# Minibinder against UPF0102 protein HOB18_07025: contacts and substitutions along the interface

The target is UPF0102 protein HOB18_07025 from Nitrospinaceae.

Target sequence: MTEKRLKLGREGEDAAVAFLKDKGYRIIQKNFRSKLGEIDIIAQQKETVIFIEVKSRASHQFGHPFNAITPAKQGKIIQVAQSFLAKHRLMGNPARFDVVGLTIDPGNAKAFQIELLENAFQIS

Starting minibinder: MKEYLKKMQKFVRRYFLELAEENDVEEDIAEEFIDYFIENAGLFNPPIDNETVLKEFAKKKRKERAKQ

The predicted pose of the binder on its target:
């Protein structure tokens, strides 16, 4: 059985942004793109610059949304993040990588939810 | 209700409307299902996938309509 990947779309992006704001994140930029790749959301909490990947899951046959960032993808995200920090003169700030997971799964106790995983991986 | 929950419900709605179209479920039935799904989170026994739940709801509603 082939299952269609859930597309985040505007509604999913808006949900993730609103969720992060409720958690006290200040949104700096969405959908940052460079030649090296993309970052879904860039935010700041106090002095820490936070780079956020937003993942969605619409079937419990897929693993948890937090499971899927390969070392290769982590490396790409780190490169893009470093480019952003240099461009905005933020290289001196602490930096962190978080994941927001959006789940629609009737098999869970919460049929739909938004979750945050802080420090999903680190630069150093 | 918190703003992010309202936006998450919009995300859920878009997902099921698209799924309904892909599975030839009438839009009015899909809208009714979405309200049911949001209000009854946690009533579905696992493991069931979203496509199956939507299709079974639609089958039930079609039977109810045929009896009118």
């Amino acid at each position: 059985m082939t299952e269609k990947r859930l597309k985040l779309g505007r509604e999913g992006e808006d949900a993730a942004v609103a969720f992060l704001k409720d958690k006290g994140y200040r949104i700096i930029q969405k959908n940052f793109r460079s030649k090296l790749g993309e970052i879904d959301i860039i935010a700041q909490q106090k002095e820490t610059v936070i780079f956020i990947e937003v993942k969605s899951r619409a079937s419990h046959q897929f693993g948890h949304p937090f499971n899927a960032i390969t070392p290769a993808k982590q490396g790409k995200i780190i490169q893009v993040a470093q480019s952003f920090l240099a461009k905005h003169r933020l290289m001196g700030n602490p930096a962190r990588f978080d994941v927001v997971g959006l789940t629609i799964d009737p098999g869970n106790a919460k049929a739909f939810q938004i979750e945050l995983l802080e420090n999903a991986f680190q630069i150093s | 209700m918190k703003e992010y929950l309202k936006k998450m419900q919009k995300f859920v709605r878009r997902y099921f409307l698209e799924l309904a179209e892909e599975n030839d479920v009438e839009e009015d039935i899909a809208e009714e299902f979405i309200d049911y799904f949001i209000e009854n989170a946690g009533l579905f026994n696992p493991p069931i996938d979203n496509e199956t739940v939507l299709k079974e709801f639609a089958k039930k509603k079609r039977k109810e309509r045929a009896k009118q």

Every structure and every outcome described here comes from computation; none of it has been measured in an experiment.

## Helix 3 and the face of helix 1

The first variant is Asn50→Phe. Asn50 sits on the binder's helix 3, where its side chain hydrogen-bonds to the backbone of the target's Ile104 and also touches Pro106. The prediction for Asn50→Phe in the binder is that it strengthens binding to the target, so this variant becomes the incumbent. Phe50 now rests against the target's Ala58, Ile104 and Asp105. Elsewhere, binder residues Tyr4, Leu5 and Met8 gain contacts with Ile114, Phe112 and Ala15, while Ile38, Pro47 and Val53 each lose one. A likely reason is that the larger nonpolar side chain makes up for the lost hydrogen bond.

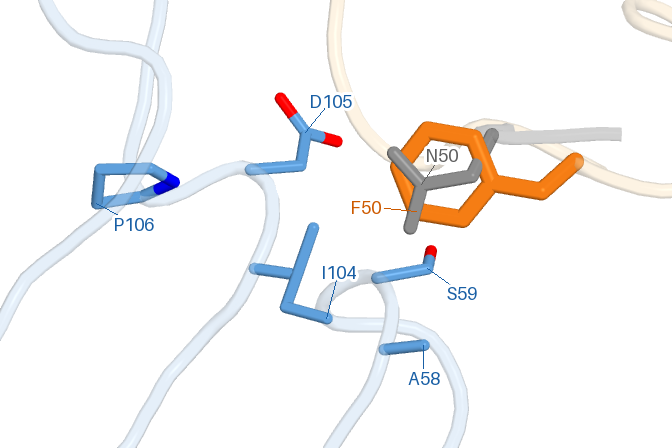
Close-up of Asn50→Phe, with the old side chain gray, the new one orange, and the target's Ala58, Ser59, Ile104, Asp105 and Pro106 blue. In every panel, a dashed line is a polar contact in that particular model; only those that persist from model to model count as bonds in the text.

Next comes Lys7→Tyr + Phe11→Gln + Val12→Met, all on helix 1. Lys7 lies along the target's helix at Asp14, Ala15 and Ala18. Phe11 has the widest reach, touching Leu6, Leu8, Glu11, Gly12, Ser56, Leu102 and Ile104. Val12 meets Ile104 and Phe112. The modeled complex suggests that this trio, versus the incumbent, greatly loosens binding to the target, and the incumbent stays. The model no longer places the binder reliably, so there are no new contacts to read. Polar Gln is probably a poor stand-in for Phe among those nonpolar neighbors, but the three substitutions can't be separated.

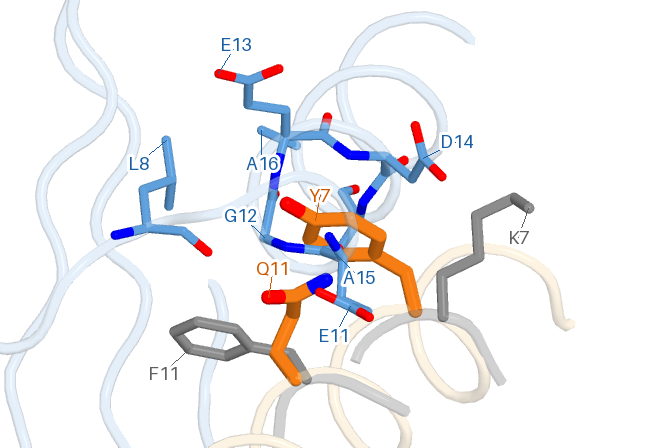
Close-up of Phe11→Gln and Lys7→Tyr, laid onto the earlier design's pose, with the target's Leu8, Glu11, Gly12, Glu13, Asp14, Ala15 and Ala16.

The following variant is Tyr4→Leu + Phe50→Asn, the second of which restores the starting residue. Tyr4, near the start of helix 1, covers the target's Ala18, Phe19, Asp22 and Ile114; Phe50 makes the contacts described above. With both substitutions, this binder is predicted to grip the target far worse, and it is dropped. No dependable pose remains. Leu has no aromatic ring to set against Phe19, which may matter, but the return to Asn50 is mixed into the same result.

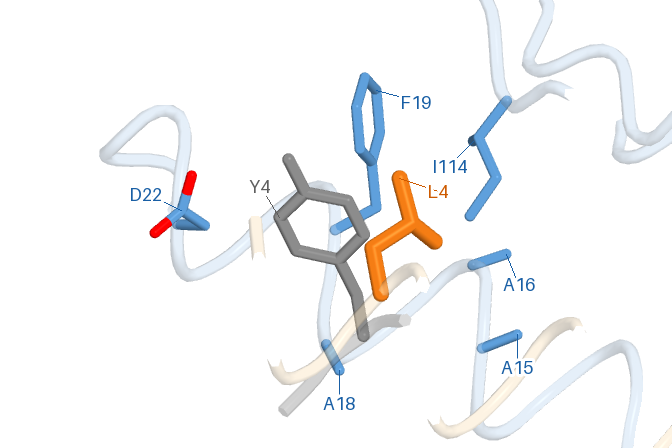
Close-up of Tyr4→Leu, laid onto the earlier design's pose, with the target's Ala15, Ala16, Ala18, Phe19, Asp22 and Ile114.

## The end of helix 2 and the loops

Here the variant is Leu43→Lys + Pro47→Gly. Leu43, late in helix 2, has no lasting contact with the target, while Pro47, in the loop before helix 3, touches Gln61. The binder is altered by both substitutions, and its predicted grip on the target is thereby tightened. This is the new incumbent. Lys43 only grazes the target's Pro106, and Gly47 has no lasting contact. Nearby, Ala41 now touches Ala109 and the backbone of Gly42 pairs with that of Pro106, while Lys7, Gln9 and Pro46 each lose a contact. Gly is more flexible than Pro, which might let the loop settle differently, but nothing here shows which substitution helps.

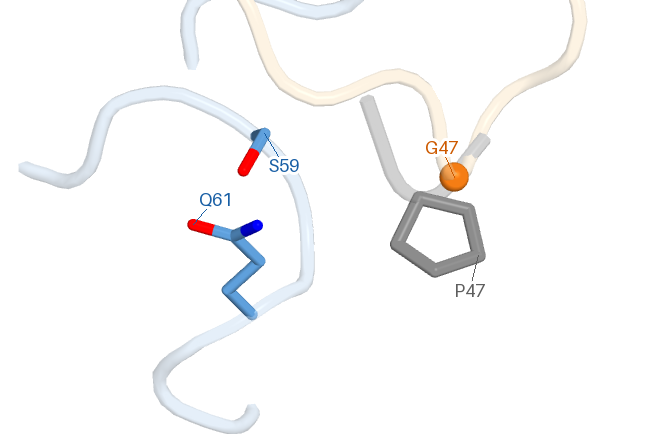
Close-up of Pro47→Gly, with the target's Ser59 and Gln61.

Val25→Ile is a single substitution in the loop after helix 1, at a residue that doesn't reach the target. Predicted affinity after Val25→Ile stands level with that of the incumbent, which is kept. Ile25 doesn't reach the target either. One nonpolar side chain replaces another of similar size away from the interface, so little change is unsurprising.

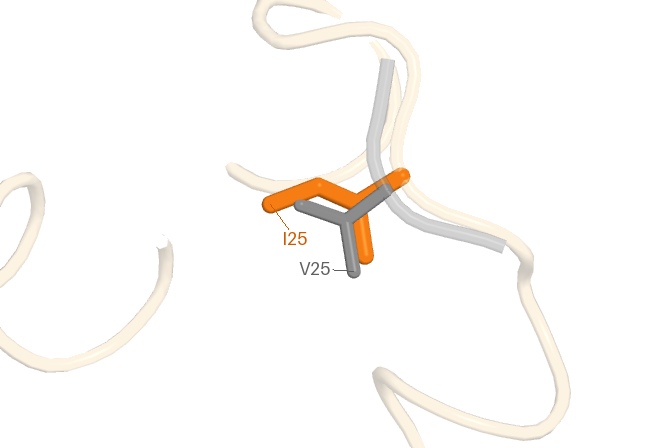
Close-up of Val25→Ile, where no target residue is close enough to be drawn.

## Back along helix 1

Glu3→Gln + Met8→Phe returns to the first helix. Glu3 makes only slight contact with the target's Ala18. Met8 sits deeper, against Ala15, Leu102, Phe112 and Ile114. The pair of substitutions in the binder is predicted to weaken binding to the target severely, and the incumbent stays. Yet Phe8 keeps all of Met8's contacts and adds Thr103 and Gln113, and Lys7, Lys10 and Glu22 gain contacts too. Only Gln3 loses its light touch. The contacts don't explain this result.

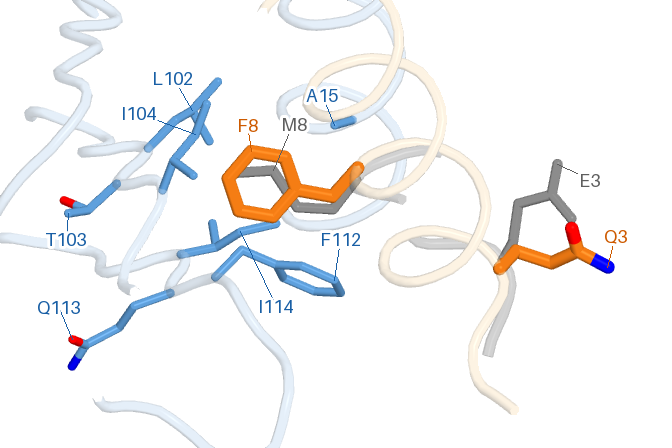
Close-up of Met8→Phe and Glu3→Gln, with the target's Ala15, Leu102, Thr103, Ile104, Phe112, Gln113 and Ile114.

The next variant is Phe11→Glu + Phe16→Met. Phe11 still has its broad set of nonpolar contacts, and Phe16, further along the helix, touches the target's Ile104. The modeled complex suggests that this pair, versus the incumbent, loosens binding to the target by a large margin, so it isn't carried forward. The binder's placement becomes unreliable. A charged side chain probably suits the nonpolar surroundings of position 11 badly, though Phe16→Met may contribute.

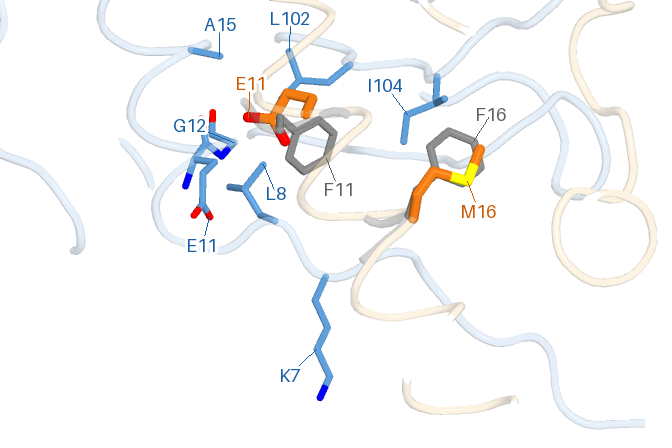
Close-up of Phe11→Glu and Phe16→Met, laid onto the earlier design's pose, with the target's Lys7, Leu8, Glu11, Gly12, Ala15, Leu102 and Ile104.

Leu5→Ser stands alone. Leu5 touches the target's Lys110 and Phe112. With Leu5→Ser, this binder is predicted to grip the target far worse, and the incumbent remains. The model again finds no trustworthy pose. Since nothing else changes, the predicted loss belongs to this substitution; Ser is smaller and polar, and likely a weak partner for Phe112.

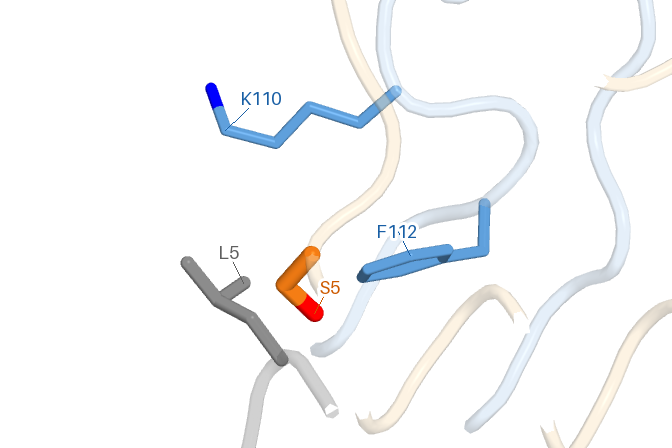
Close-up of Leu5→Ser, laid onto the earlier design's pose, with the target's Lys110 and Phe112.

Gln9→Lys, also alone, changes a residue with a marginal contact to the target's Phe112. The binder is altered by Gln9→Lys, but its predicted grip on the target is kept as it was, and the substitution isn't adopted. Lys9 has the same marginal contact. Both side chains are long and polar, and neither seems to depend on what it touches here.

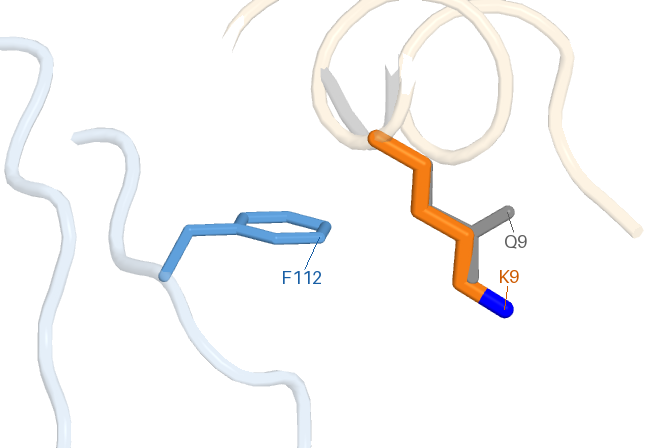
Close-up of Gln9→Lys, with the target's Phe112.

The next variant combines Tyr4→Asn + Phe11→Ser + Phe44→Arg. Tyr4 and Phe11 hold the contacts already described, and Phe44, in the loop after helix 2, touches the target's Pro106. Predicted affinity after these substitutions stands far below that of the incumbent, which is retained. No reliable pose is left to inspect. Three aromatic side chains give way to polar or charged ones, a plausible cause as a group, with no way to divide the blame.

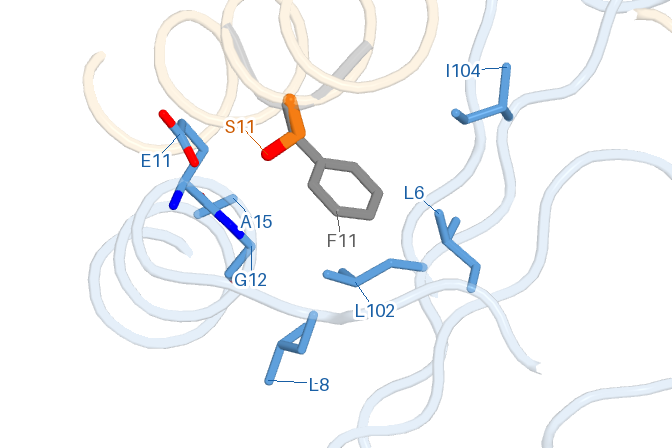
Close-up of Phe11→Ser, laid onto the earlier design's pose, with the target's Leu6, Leu8, Glu11, Gly12, Ala15, Leu102 and Ile104.

Glu3→Ala then tests position 3 by itself, where Glu3 has its slight contact with the target's Ala18. In the binder, Glu3→Ala is predicted to leave binding to the target as is, and the incumbent stays. Ala3 meets Ala18 just as lightly, and Lys7 gains a contact with the same residue. The charge of Glu3 apparently isn't needed.

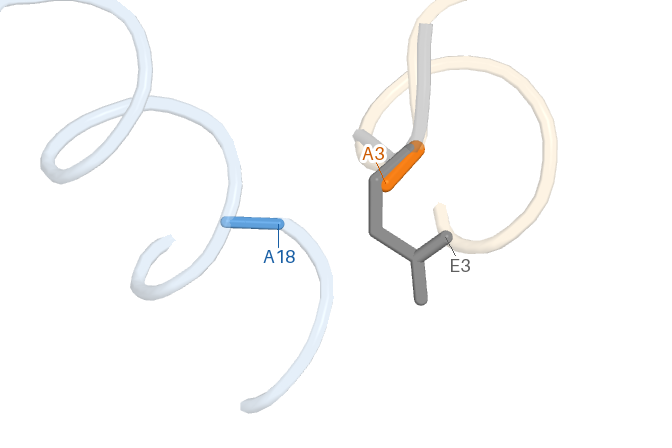
Close-up of Glu3→Ala, with the target's Ala18.

Lys2→Asn + Met8→Val + Phe16→Tyr follows. Lys2 forms a salt bridge with the target's Asp22, while Met8 and Phe16 have the nonpolar contacts given earlier. The modeled complex suggests that this trio, versus the incumbent, loosens binding to the target greatly, and it is set aside. The pose can't be trusted. Asn is uncharged and can't replace the salt bridge, which may be part of the cause, but the other two substitutions are equally open to suspicion.

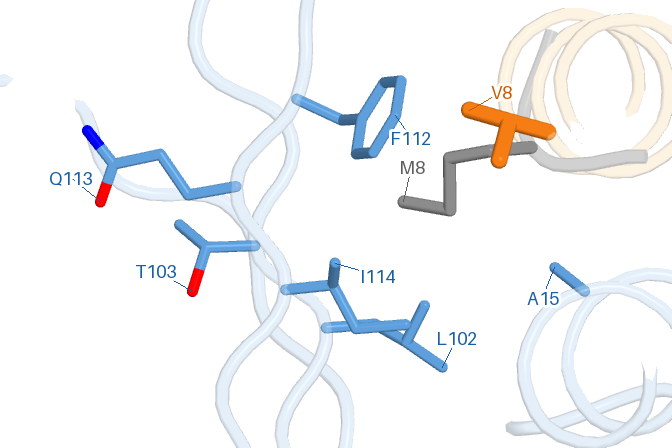
Close-up of Met8→Val, with the target's Ala15, Leu102, Thr103, Phe112, Gln113 and Ile114.

## Helix 2 against the target's 105–111 loop

Ala41→Leu enlarges a small residue on helix 2 that touches the target's Ala109 and Ala111. With Ala41→Leu, this binder is predicted to grip the target worse, and the incumbent is kept. Leu41 keeps Ala111 and gains Phe112 but loses Ala109, and Phe37 loses its own contact with Ala111. The extra bulk probably disturbs a close fit.

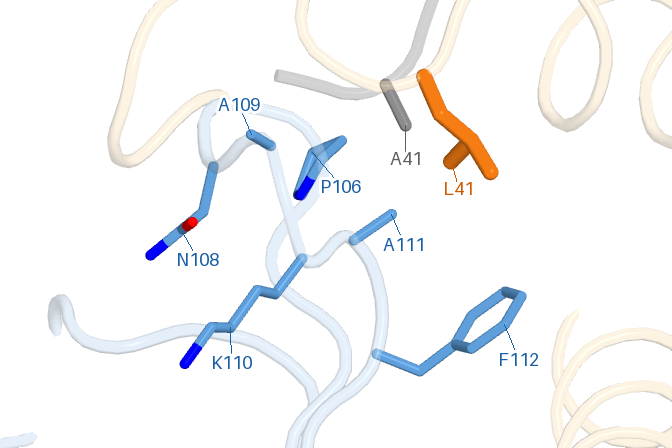
Close-up of Ala41→Leu, with the target's Pro106, Asn108, Ala109, Lys110, Ala111 and Phe112.

Ala41→Val puts a different side chain at the same place, starting from the same two contacts. The binder is altered by Ala41→Val, and its predicted grip on the target is thereby loosened; it isn't carried forward. Val41 also keeps Ala111 and loses Ala109, and the backbone pairing between the binder's Gly42 and the target's Asn108 disappears. Excess size is again the simplest inference.

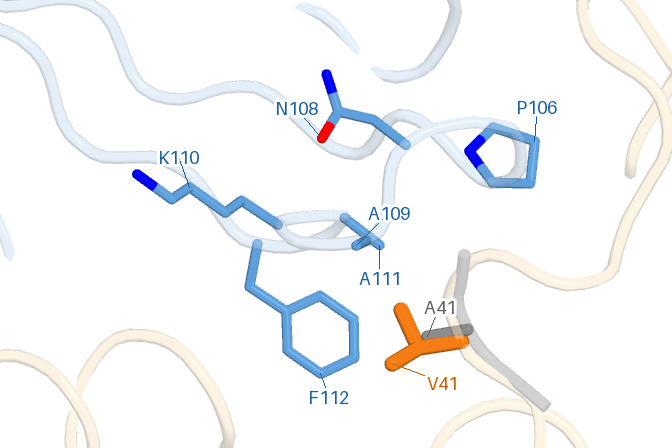
Close-up of Ala41→Val, with the target's Pro106, Asn108, Ala109, Lys110, Ala111 and Phe112.

Gly42→Ser + Leu54→Ile + Lys59→Glu comes next. Gly42 pairs through its backbone with the target's Pro106 and Asn108, whereas Leu54 and Lys59, both on helix 3, don't reach the target. Predicted affinity after the three substitutions stands above that of the incumbent, and this variant takes its place. Ser42 gives up those backbone pairings and touches Ala109. The backbones of Ala41 and Phe44 now pair with Gly107, Gln9 regains Phe112, and Ala41 loses Ala109. Ile54 and Glu59 still don't reach the target. The rearranged contacts lie around Ser42, but that doesn't isolate its share of the gain.

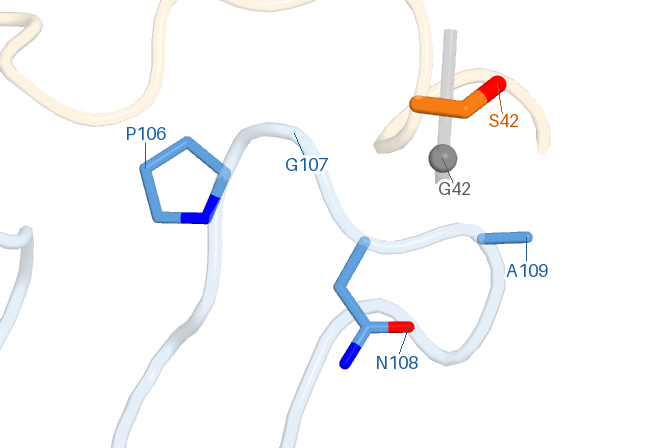
Close-up of Gly42→Ser, with the target's Pro106, Gly107, Asn108 and Ala109.

Gly47→Asp revisits the loop before helix 3, where the backbone of Gly47 hydrogen-bonds to the target's Gln61. In the binder, Gly47→Asp is predicted to leave binding to the target as is, so Gly47 stays. Asp47 makes only light contact with Ser59, His60 and Gln61. Phe50 gains Ser59, and Glu51 forms a salt bridge with Lys4. The lost hydrogen bond and the new contacts may roughly offset each other.

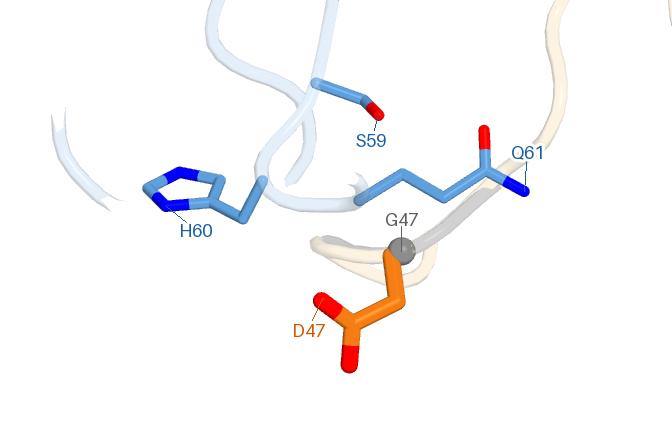
Close-up of Gly47→Asp, with the target's Ser59, His60 and Gln61.

## The final design

The overall best is the variant that brought in Ser42, Ile54 and Glu59. It also carries Lys43, Gly47 and Phe50, and it is predicted to bind far better than the starting minibinder.

Final minibinder: MKEYLKKMQKFVRRYFLELAEENDVEEDIAEEFIDYFIENASKFNPGIDFETVIKEFAEKKRKERAKQ

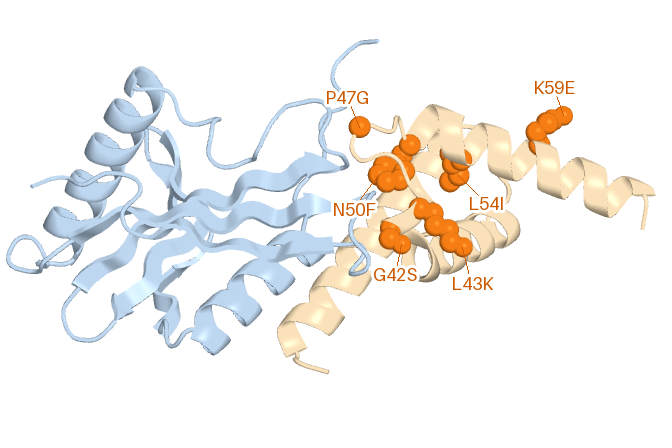
The whole final complex, with the target pale blue, the binder pale orange, and the side chains that differ from the start shown as orange spheres.

## What this target wants from a binder

The predictions favor a nonpolar face on helix 1, set against the target's 11–22 helix and the strands around Leu102–Ile104 and Phe112–Ile114. Leu5 has the clearest support, since Ser alone brings a large predicted loss. Phe11 looks best left large and aromatic: Gln, Glu and Ser all appear in variants that fare far worse, though always with other substitutions. Tyr4 and Met8 deserve similar caution, with the same doubt.

At position 50, the predictions favor Phe over Asn beside Ala58 and Ile104. At position 41, they favor small Ala, as both Leu and Val do worse alone. Ser42 is compatible with the best design, but its own effect is unresolved, as are those of Lys43 and Gly47.

For charge, Lys2 faces Asp22 and Arg14 faces Glu11 in salt bridges worth keeping, although Lys2 was changed only in company and Arg14 never. Positions 3, 9, 25 and 47 tolerate the single substitutions tried, which makes them reasonable places to adjust other properties. The main things to avoid are polar replacements in the nonpolar face of helix 1 and extra bulk at Ala41.